# Nanobody substitutions at the interface with KhpA

The target is the RNA-binding protein KhpA.

Target sequence: MIADFVAQFAKLIASYPDDVRVEVKEGDETAEILLYANQSDIGKLIGKEGKMIGAIKTVISGCKAKDGMSYRINVEAIK

Starting nanobody, numbered sequentially along the chain: DVQLVESGGGLVQPGGSLRLSCAASGRTSSEGSMGWFRQAPGKEREFIGAILVKLGVTYYALSEKGRFTISRDNSKNTLYLQMNSLRPEDTAVYYCAAGDRSGVDDSEFLYWGQGTLVTVSS

Predicted complex (target, then binder):
Amino acid sequence: MIADFVAQFAKLIASYPDDVRVEVKEGDETAEILLYANQSDIGKLIGKEGKMIGAIKTVISGCKAKDGMSYRINVEAIK
Amino acid sequence: DVQLVESGGGLVQPGGSLRLSCAASGRTSSEGSMGWFRQAPGKEREFIGAILVKLGVTYYALSEKGRFTISRDNSKNTLYLQMNSLRPEDTAVYYCAAGDRSGVDDSEFLYWGQGTLVTVSS
């Protein structure tokens, strides 16, 4: 599942992996992936010039070809 | 090089909603980010969240706790902050900012609006 992949990928990057959570909100043709993490991990998840989150989005875009759903990703701090 | 003008601030009751707009003019960078900060009286300026312009990815700091949504109108170079379930502690001057890279610190944003006041009070 895309949500499990994103969560496990984020946990590998995070200093606080136990704070990582992923939710998916599905719309008609678009699904929104909400990645929650510790505030101190937000910068790591985005990465320099957005390169880390861009890599995640590239993998997610590959799943679009499989299931036809467009995905957006948002990153949010939880503590 | 870039001018940012916030609008939409005002007085709102607790539990209410407010949508802030930030119109950008001048040369904008597709490689950068646009974001929102706020500064409450007597406190340091606080990062709320941002959008990476090219990737369209939004990211948020702790202060919003899922109550705020950032979006951008691609055709109008306008950034929005939708604020729901407002509380008195959300009272602050809200600033729009733009930079040439991703960031969560105010030092990573080059251009700033003058701010719009949001007061949450009964």

All structures here are predictions, and the effects on binding are computed from them rather than measured.

1. With the starting nanobody as the template, L55N+Y59Q is predicted to impair binding. Both positions are in CDR2, where the L55 backbone hydrogen-bonds to target K57 and the Y59 ring lies against target I42, I46 and V75. The mutant cannot be placed reliably on the target. Glutamine seems a poor replacement for a ring on so hydrophobic a patch, but either substitution could be responsible, and neither is kept.

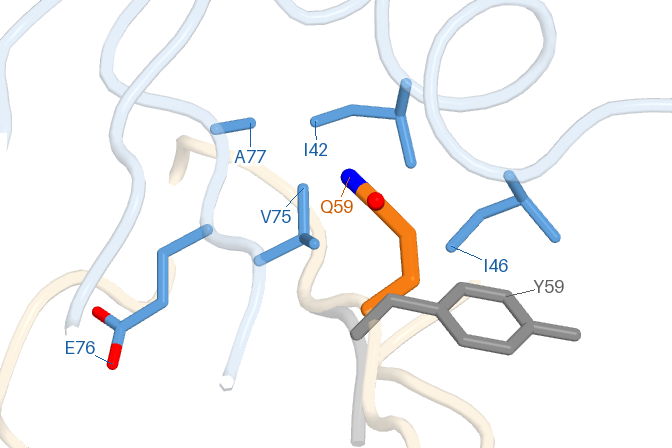
Y59Q overlaid on the template's pose, with the old side chain in gray, the new one in orange and target I42, I46, V75, E76 and A77 in blue. These views use one predicted model apiece and draw its polar contacts as dashes; a bond that most other predictions lack is treated as absent in the text.

2. V57G+S102T is predicted to be harmful. In the template, V57 of CDR2 touches target I53 and I73, while S102 of CDR3 rests on target I46 and hydrogen-bonds to the backbone of target G47. No dependable binding mode emerges for the mutant. Glycine removes a hydrophobic side chain and loosens the backbone, which may be costly, although its effect cannot be separated from the threonine's. The template stays.

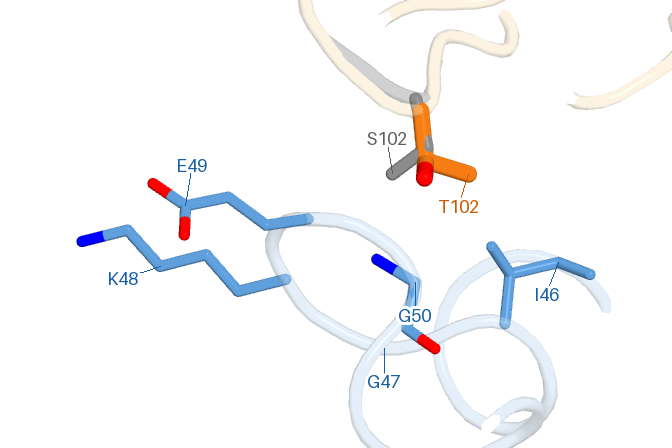
S102T overlaid on the template's pose, beside target residues I46 through G50.

3. S102L, on its own, is predicted to impair binding. Leucine offers more hydrophobic surface near target I46 but has no hydroxyl, so it may forfeit the serine's hydrogen bond to target G47. The modelled complex is too uncertain to confirm that, and serine is retained.

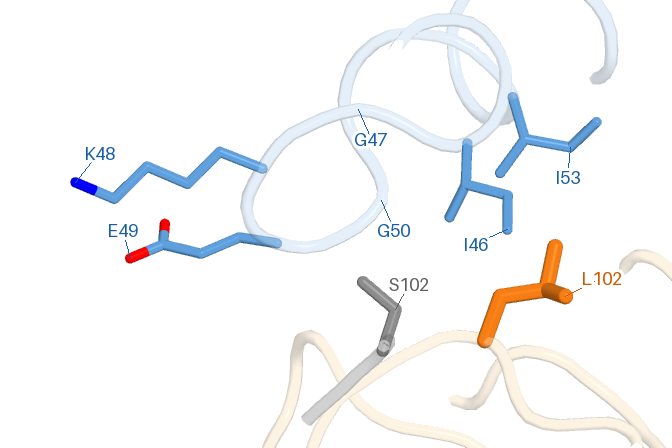
S102L with target I46, G47, K48, E49, G50 and I53.

4. The S102Q mutant is predicted to be harmful and is set aside. Glutamine can form hydrogen bonds, but its polar group sits farther from the backbone than serine's. It may not reproduce the contacts with target I46 and G47 in this template, though there is no trustworthy pose to show where it goes.

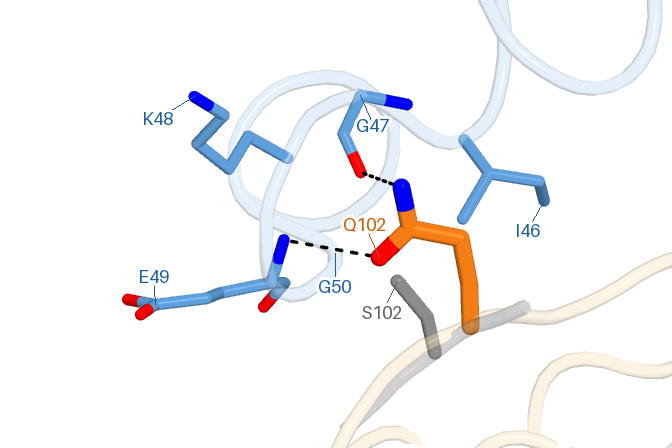
S102Q next to the target segment from I46 to G50.

5. Combining L55F+S102T is predicted to impair binding. The bond from L55 to target K57 uses the nanobody backbone, so phenylalanine could in principle keep it, just as threonine keeps a hydroxyl near target G47. Both add bulk, however, which might disturb the fit. The mutant's placement is too doubtful to single out a cause, and both substitutions are dropped.

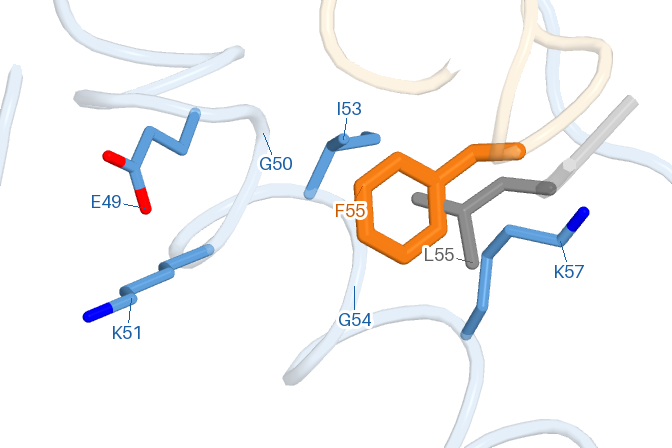
L55F among target E49, G50, K51, I53, G54 and K57.

6. T58F, in CDR2, is predicted to improve binding. T58 hydrogen-bonds to target N74 and pairs backbone to backbone with target V75, both on a strand. F58 preserves the pairing, bonds to N74 through its own backbone and also packs against that residue, which plausibly explains the gain. Nearby, nanobody S63 gains a hydrogen bond and packing with target E76, while nanobody L62 leaves target I78 and K79. This mutant becomes the template.

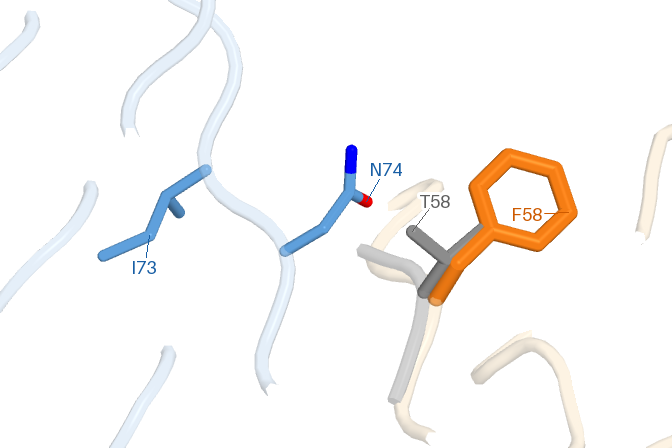
T58F alongside target I73 and N74.

7. Y59F is predicted to be very harmful. The tyrosine bridges the target's helical I42 and I46 and its strand residue V75. Phenylalanine lacks only the hydroxyl, yet the mutant finds no convincing position on the target. This suggests a role for the hydroxyl that the packing contacts do not explain. Tyrosine stays.

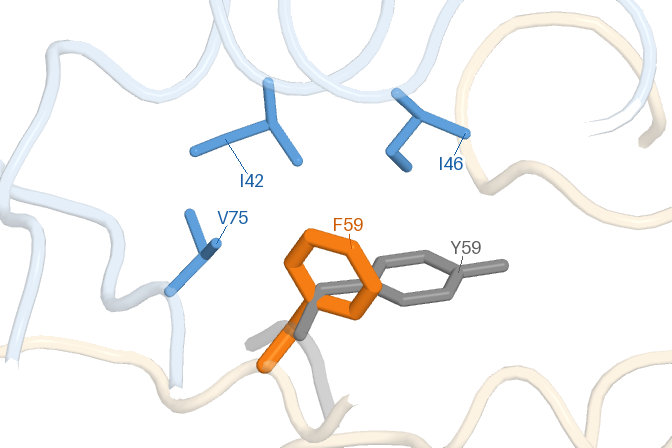
Y59F with target I42, I46 and V75.

8. S102I is predicted to impair binding severely and is not kept. In this template, S102 hydrogen-bonds to the backbone of target G47. Isoleucine's branched, nonpolar side chain cannot make such a bond and may suit exposed backbone poorly. That remains an inference, since the mutant's own contacts are uncertain.

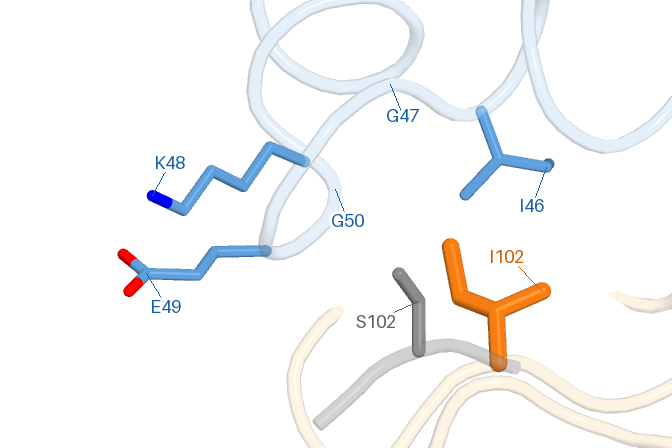
S102I near target I46, G47, K48, E49 and G50.

9. Farther along CDR3, V104S is predicted to be strongly harmful. The valine only grazes target I42 and G43, and the serine mutant gives no reliable complex. Such light contact does not account for so large an effect. Perhaps valine helps to hold the loop in shape; it remains in the template.

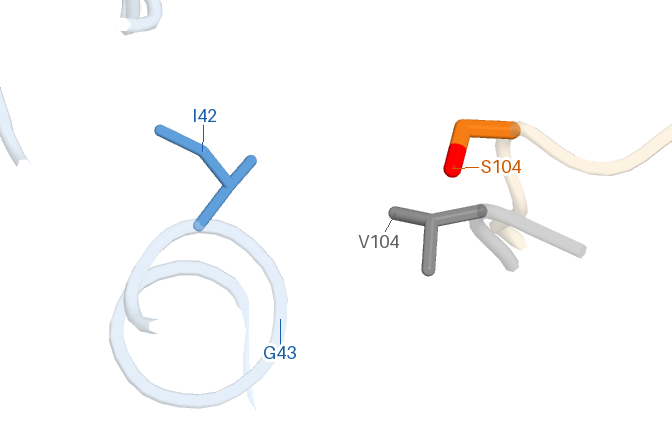
V104S beside target I42 and G43.

10. L55N, now alone, is predicted to impair binding greatly. L55 here lies against target G50 as well as bonding through its backbone to target K57. Asparagine is similar in size but polar, and probably covers the surface at the glycine less well. With no credible pose, the fate of the backbone bond is unknown. Leucine is retained.

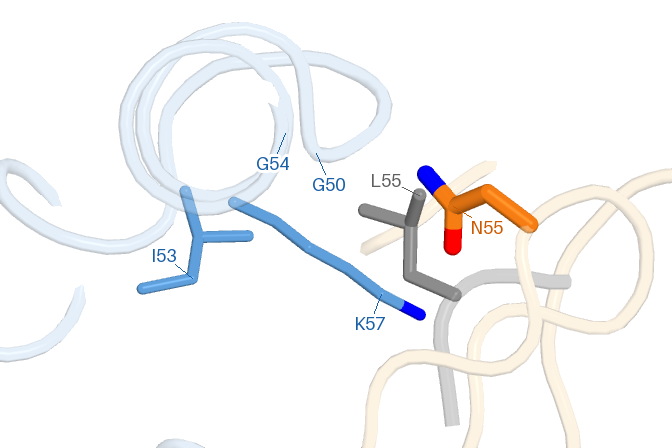
L55N with target G50, I53, G54 and K57.

11. The CDR2 pair L52G+Y59I is predicted to be very harmful. L52 and Y59 both touch target I46, and the tyrosine also reaches target I42 and V75. Deleting one side chain and shortening the other would leave less to cover this hydrophobic patch. The mutant cannot be positioned with confidence, nor the loss assigned to either substitution, and the template is unchanged.

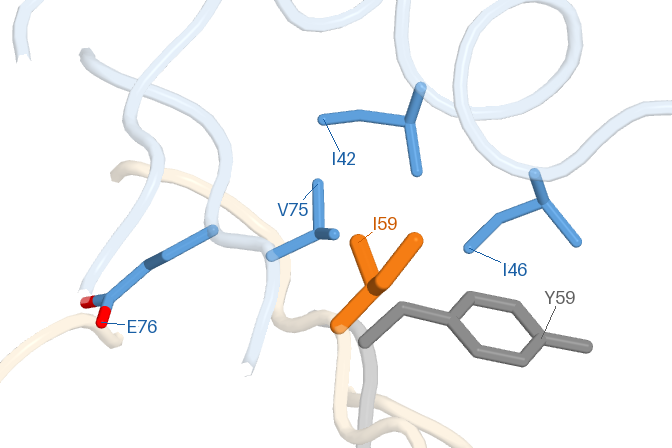
Y59I overlaid on the template's pose, with target I42, I46, V75 and E76.

12. S102Q, this time in the template carrying F58, is predicted to be helpful and is carried forward. The serine's bond to target G47 gives way to packing against target E49 and a backbone-to-backbone bond with target G50, both in a loop. CDR2 adjusts too: V57 gains contact with target I73, while F58 meets target R72 and pairs with the I73 backbone. F58 loses its bond to target N74, and Y59 leaves target I46. The same substitution was unfavorable in mutant 4, so its effect appears to depend on how CDR2 is seated.

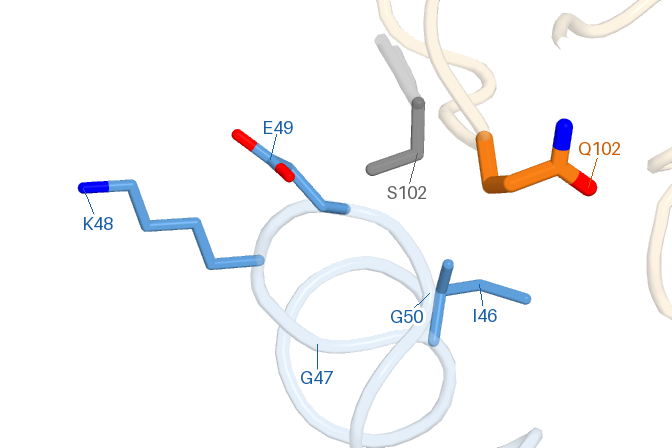
S102Q and target residues I46 through G50.

13. V57I+F58L is predicted to be harmless, leaving binding about the same. I57 keeps the valine's contacts with target I53 and I73 and adds target K57. L58 still lies against target N74 and pairs with target V75; it gains a backbone bond to N74 but loses the packing with target R72 and the pairing with I73. Gains and losses may cancel, and the template stays as it is.

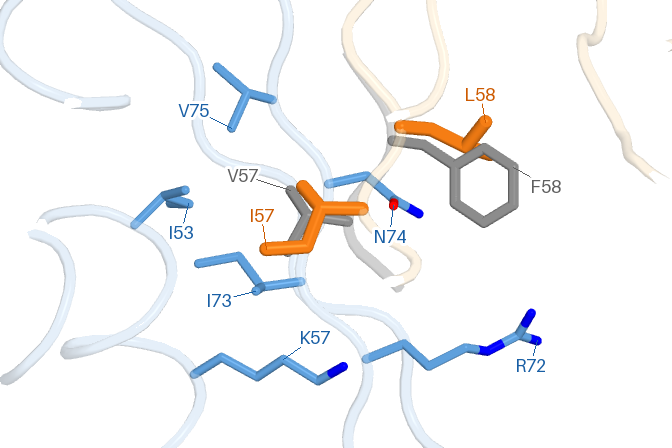
V57I+F58L with target I53, K57 and R72 through V75.

14. Q102Y is predicted to impair binding sharply. The glutamine rests against target E49, with its backbone bonded to target G50. A rigid aromatic ring may be hard to accommodate along this loop, although the mutant's placement is too uncertain to identify a clash. Glutamine is kept.

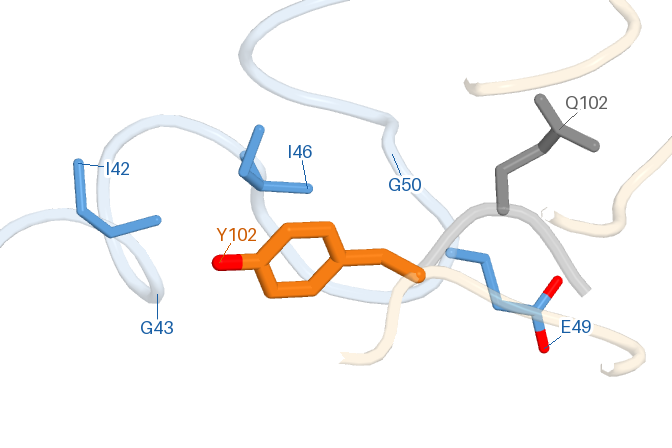
Q102Y overlaid on the template's pose, with target I42, G43, I46, E49 and G50.

15. Together, G56D+F58T are predicted to improve binding. G56 only brushes target K57 and I73, whereas D56 packs against target R72, forms a salt bridge with it and bonds through its backbone to K57. The restored T58 exchanges the ring's packing against target R72 and N74 for a hydrogen bond to R72, keeping the backbone pairing with target I73 and V75. A carboxylate and a hydroxyl plausibly suit the positively charged arginine, though neither is tested alone here. Both enter the template.

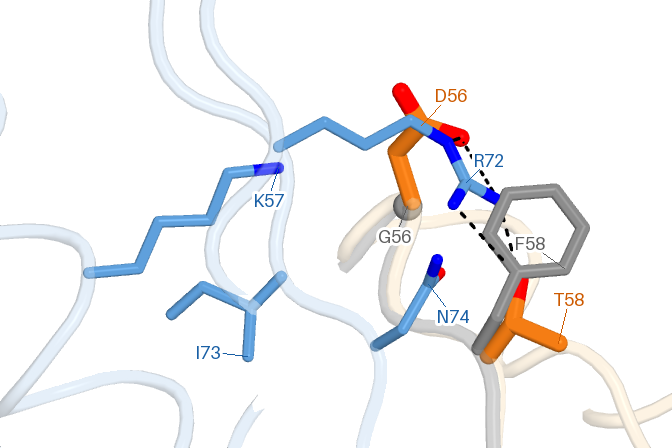
G56D+F58T beside target K57, R72, I73 and N74.

16. Y59M+Q102H is predicted to be highly harmful. Where Y59 touches target I42, V75 and A77, methionine reaches only V75. H102 preserves the backbone bond to target G50 and lies against target E49, and nanobody L62 picks up target Q39. The reduced packing at 59 looks the likelier cause, but the histidine cannot be excluded. Neither substitution is kept.

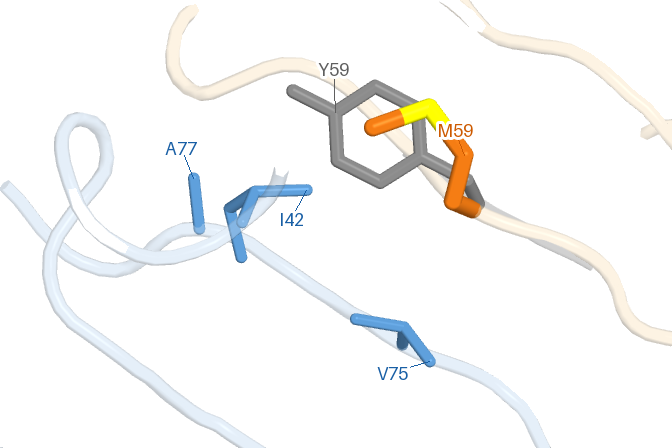
Y59M with target I42, V75 and A77.

17. In CDR3, G103S+D106E is predicted to be helpful, and the mutant becomes the template. Neither position makes a consistent contact with the target before or after, so the contacts offer no explanation. Serine might restrain the loop more than glycine does, or the longer glutamate might alter interactions within the nanobody.

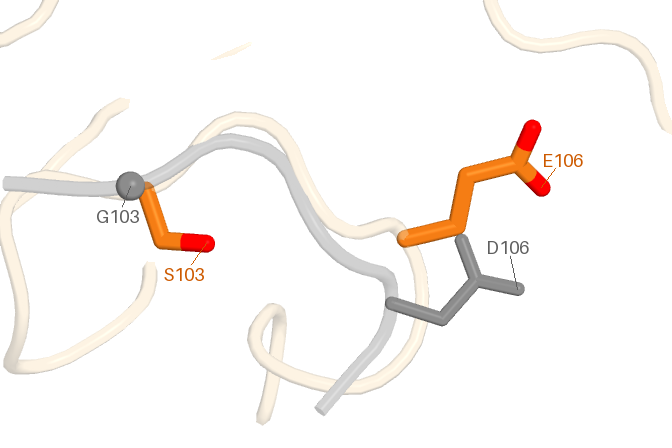
G103S+D106E, with no target residue close enough to be drawn.

18. D100R is predicted to be neutral for binding. Neither the aspartate nor the arginine engages the target steadily, which probably explains why this CDR3 position tolerates a reversal of charge. The template keeps D100.

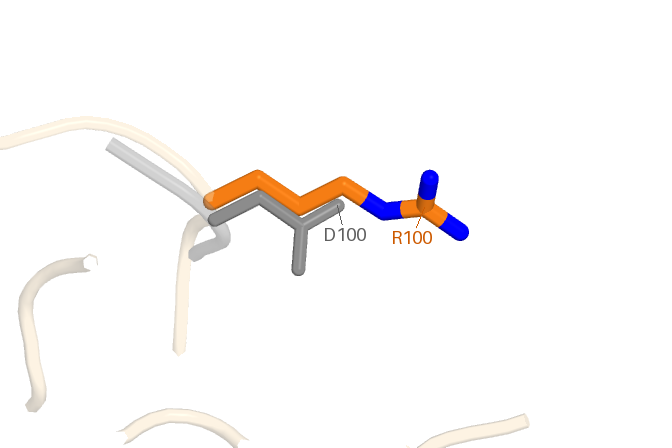
D100R, with no target residue near enough to appear.

19. V57A is predicted to impair binding substantially. Valine packs against I53 on a target helix and I73 on the target strand, while alanine only skims target R72 and I73. Nanobody T58 gains a hydrogen bond to target N74, but this apparently cannot make up for the lost hydrophobic contact. Valine stays.

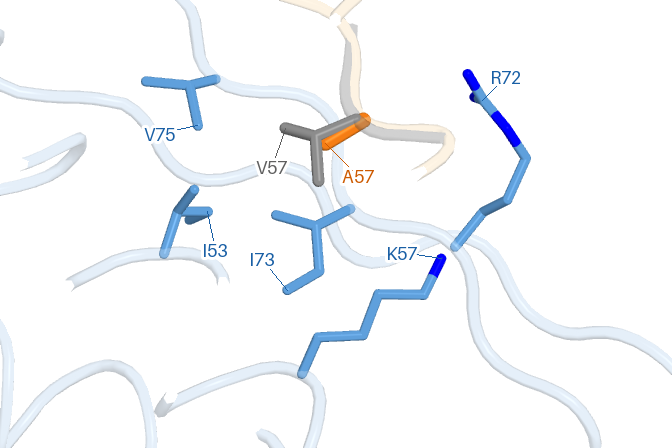
V57A among target I53, K57, R72, I73 and V75.

The best design overall is mutant 17, which carries G56D+S102Q+G103S+D106E relative to the start, with position 58 back at threonine. It is predicted to bind far better than the starting nanobody, although confidence in its modelled interface is only moderate.

Final sequence: DVQLVESGGGLVQPGGSLRLSCAASGRTSSEGSMGWFRQAPGKEREFIGAILVKLDVTYYALSEKGRFTISRDNSKNTLYLQMNSLRPEDTAVYYCAAGDRQSVDESEFLYWGQGTLVTVSS

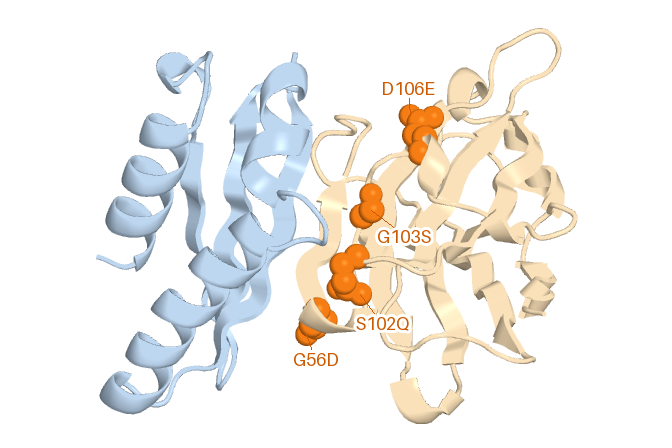
The whole final complex, with the target in pale blue, the nanobody in pale orange and the side chains that differ from the start as orange spheres.

The predictions favor a binder that pairs its backbone with the KhpA strand, here through T58 to target I73 and V75, and through framework Y60 to target V75 and A77. The side chain at 58 has some latitude, since threonine, phenylalanine and leucine all preserve the pairing with V75. Around this they favor hydrophobic packing: leucine at 55 over target G50, valine or perhaps isoleucine at 57 against target I53 and I73, and specifically tyrosine at 59 against target I42, V75 and A77.

The target's charged residues are met by complementary ones in the best model. Nanobody D56 and T58 engage target R72, and nanobody R101, never itself varied, forms a salt bridge with target E49. Glutamine at 102 follows the target loop at E49 and G50, though its predicted benefit depends on the CDR2 sequence. Nanobody S103 and E106 are favored as a pair despite making no steady contact.

The predictions argue against shrinking nanobody V57, replacing Y59 even with phenylalanine, making L55 or V104 polar, and putting leucine, isoleucine or tyrosine at 102.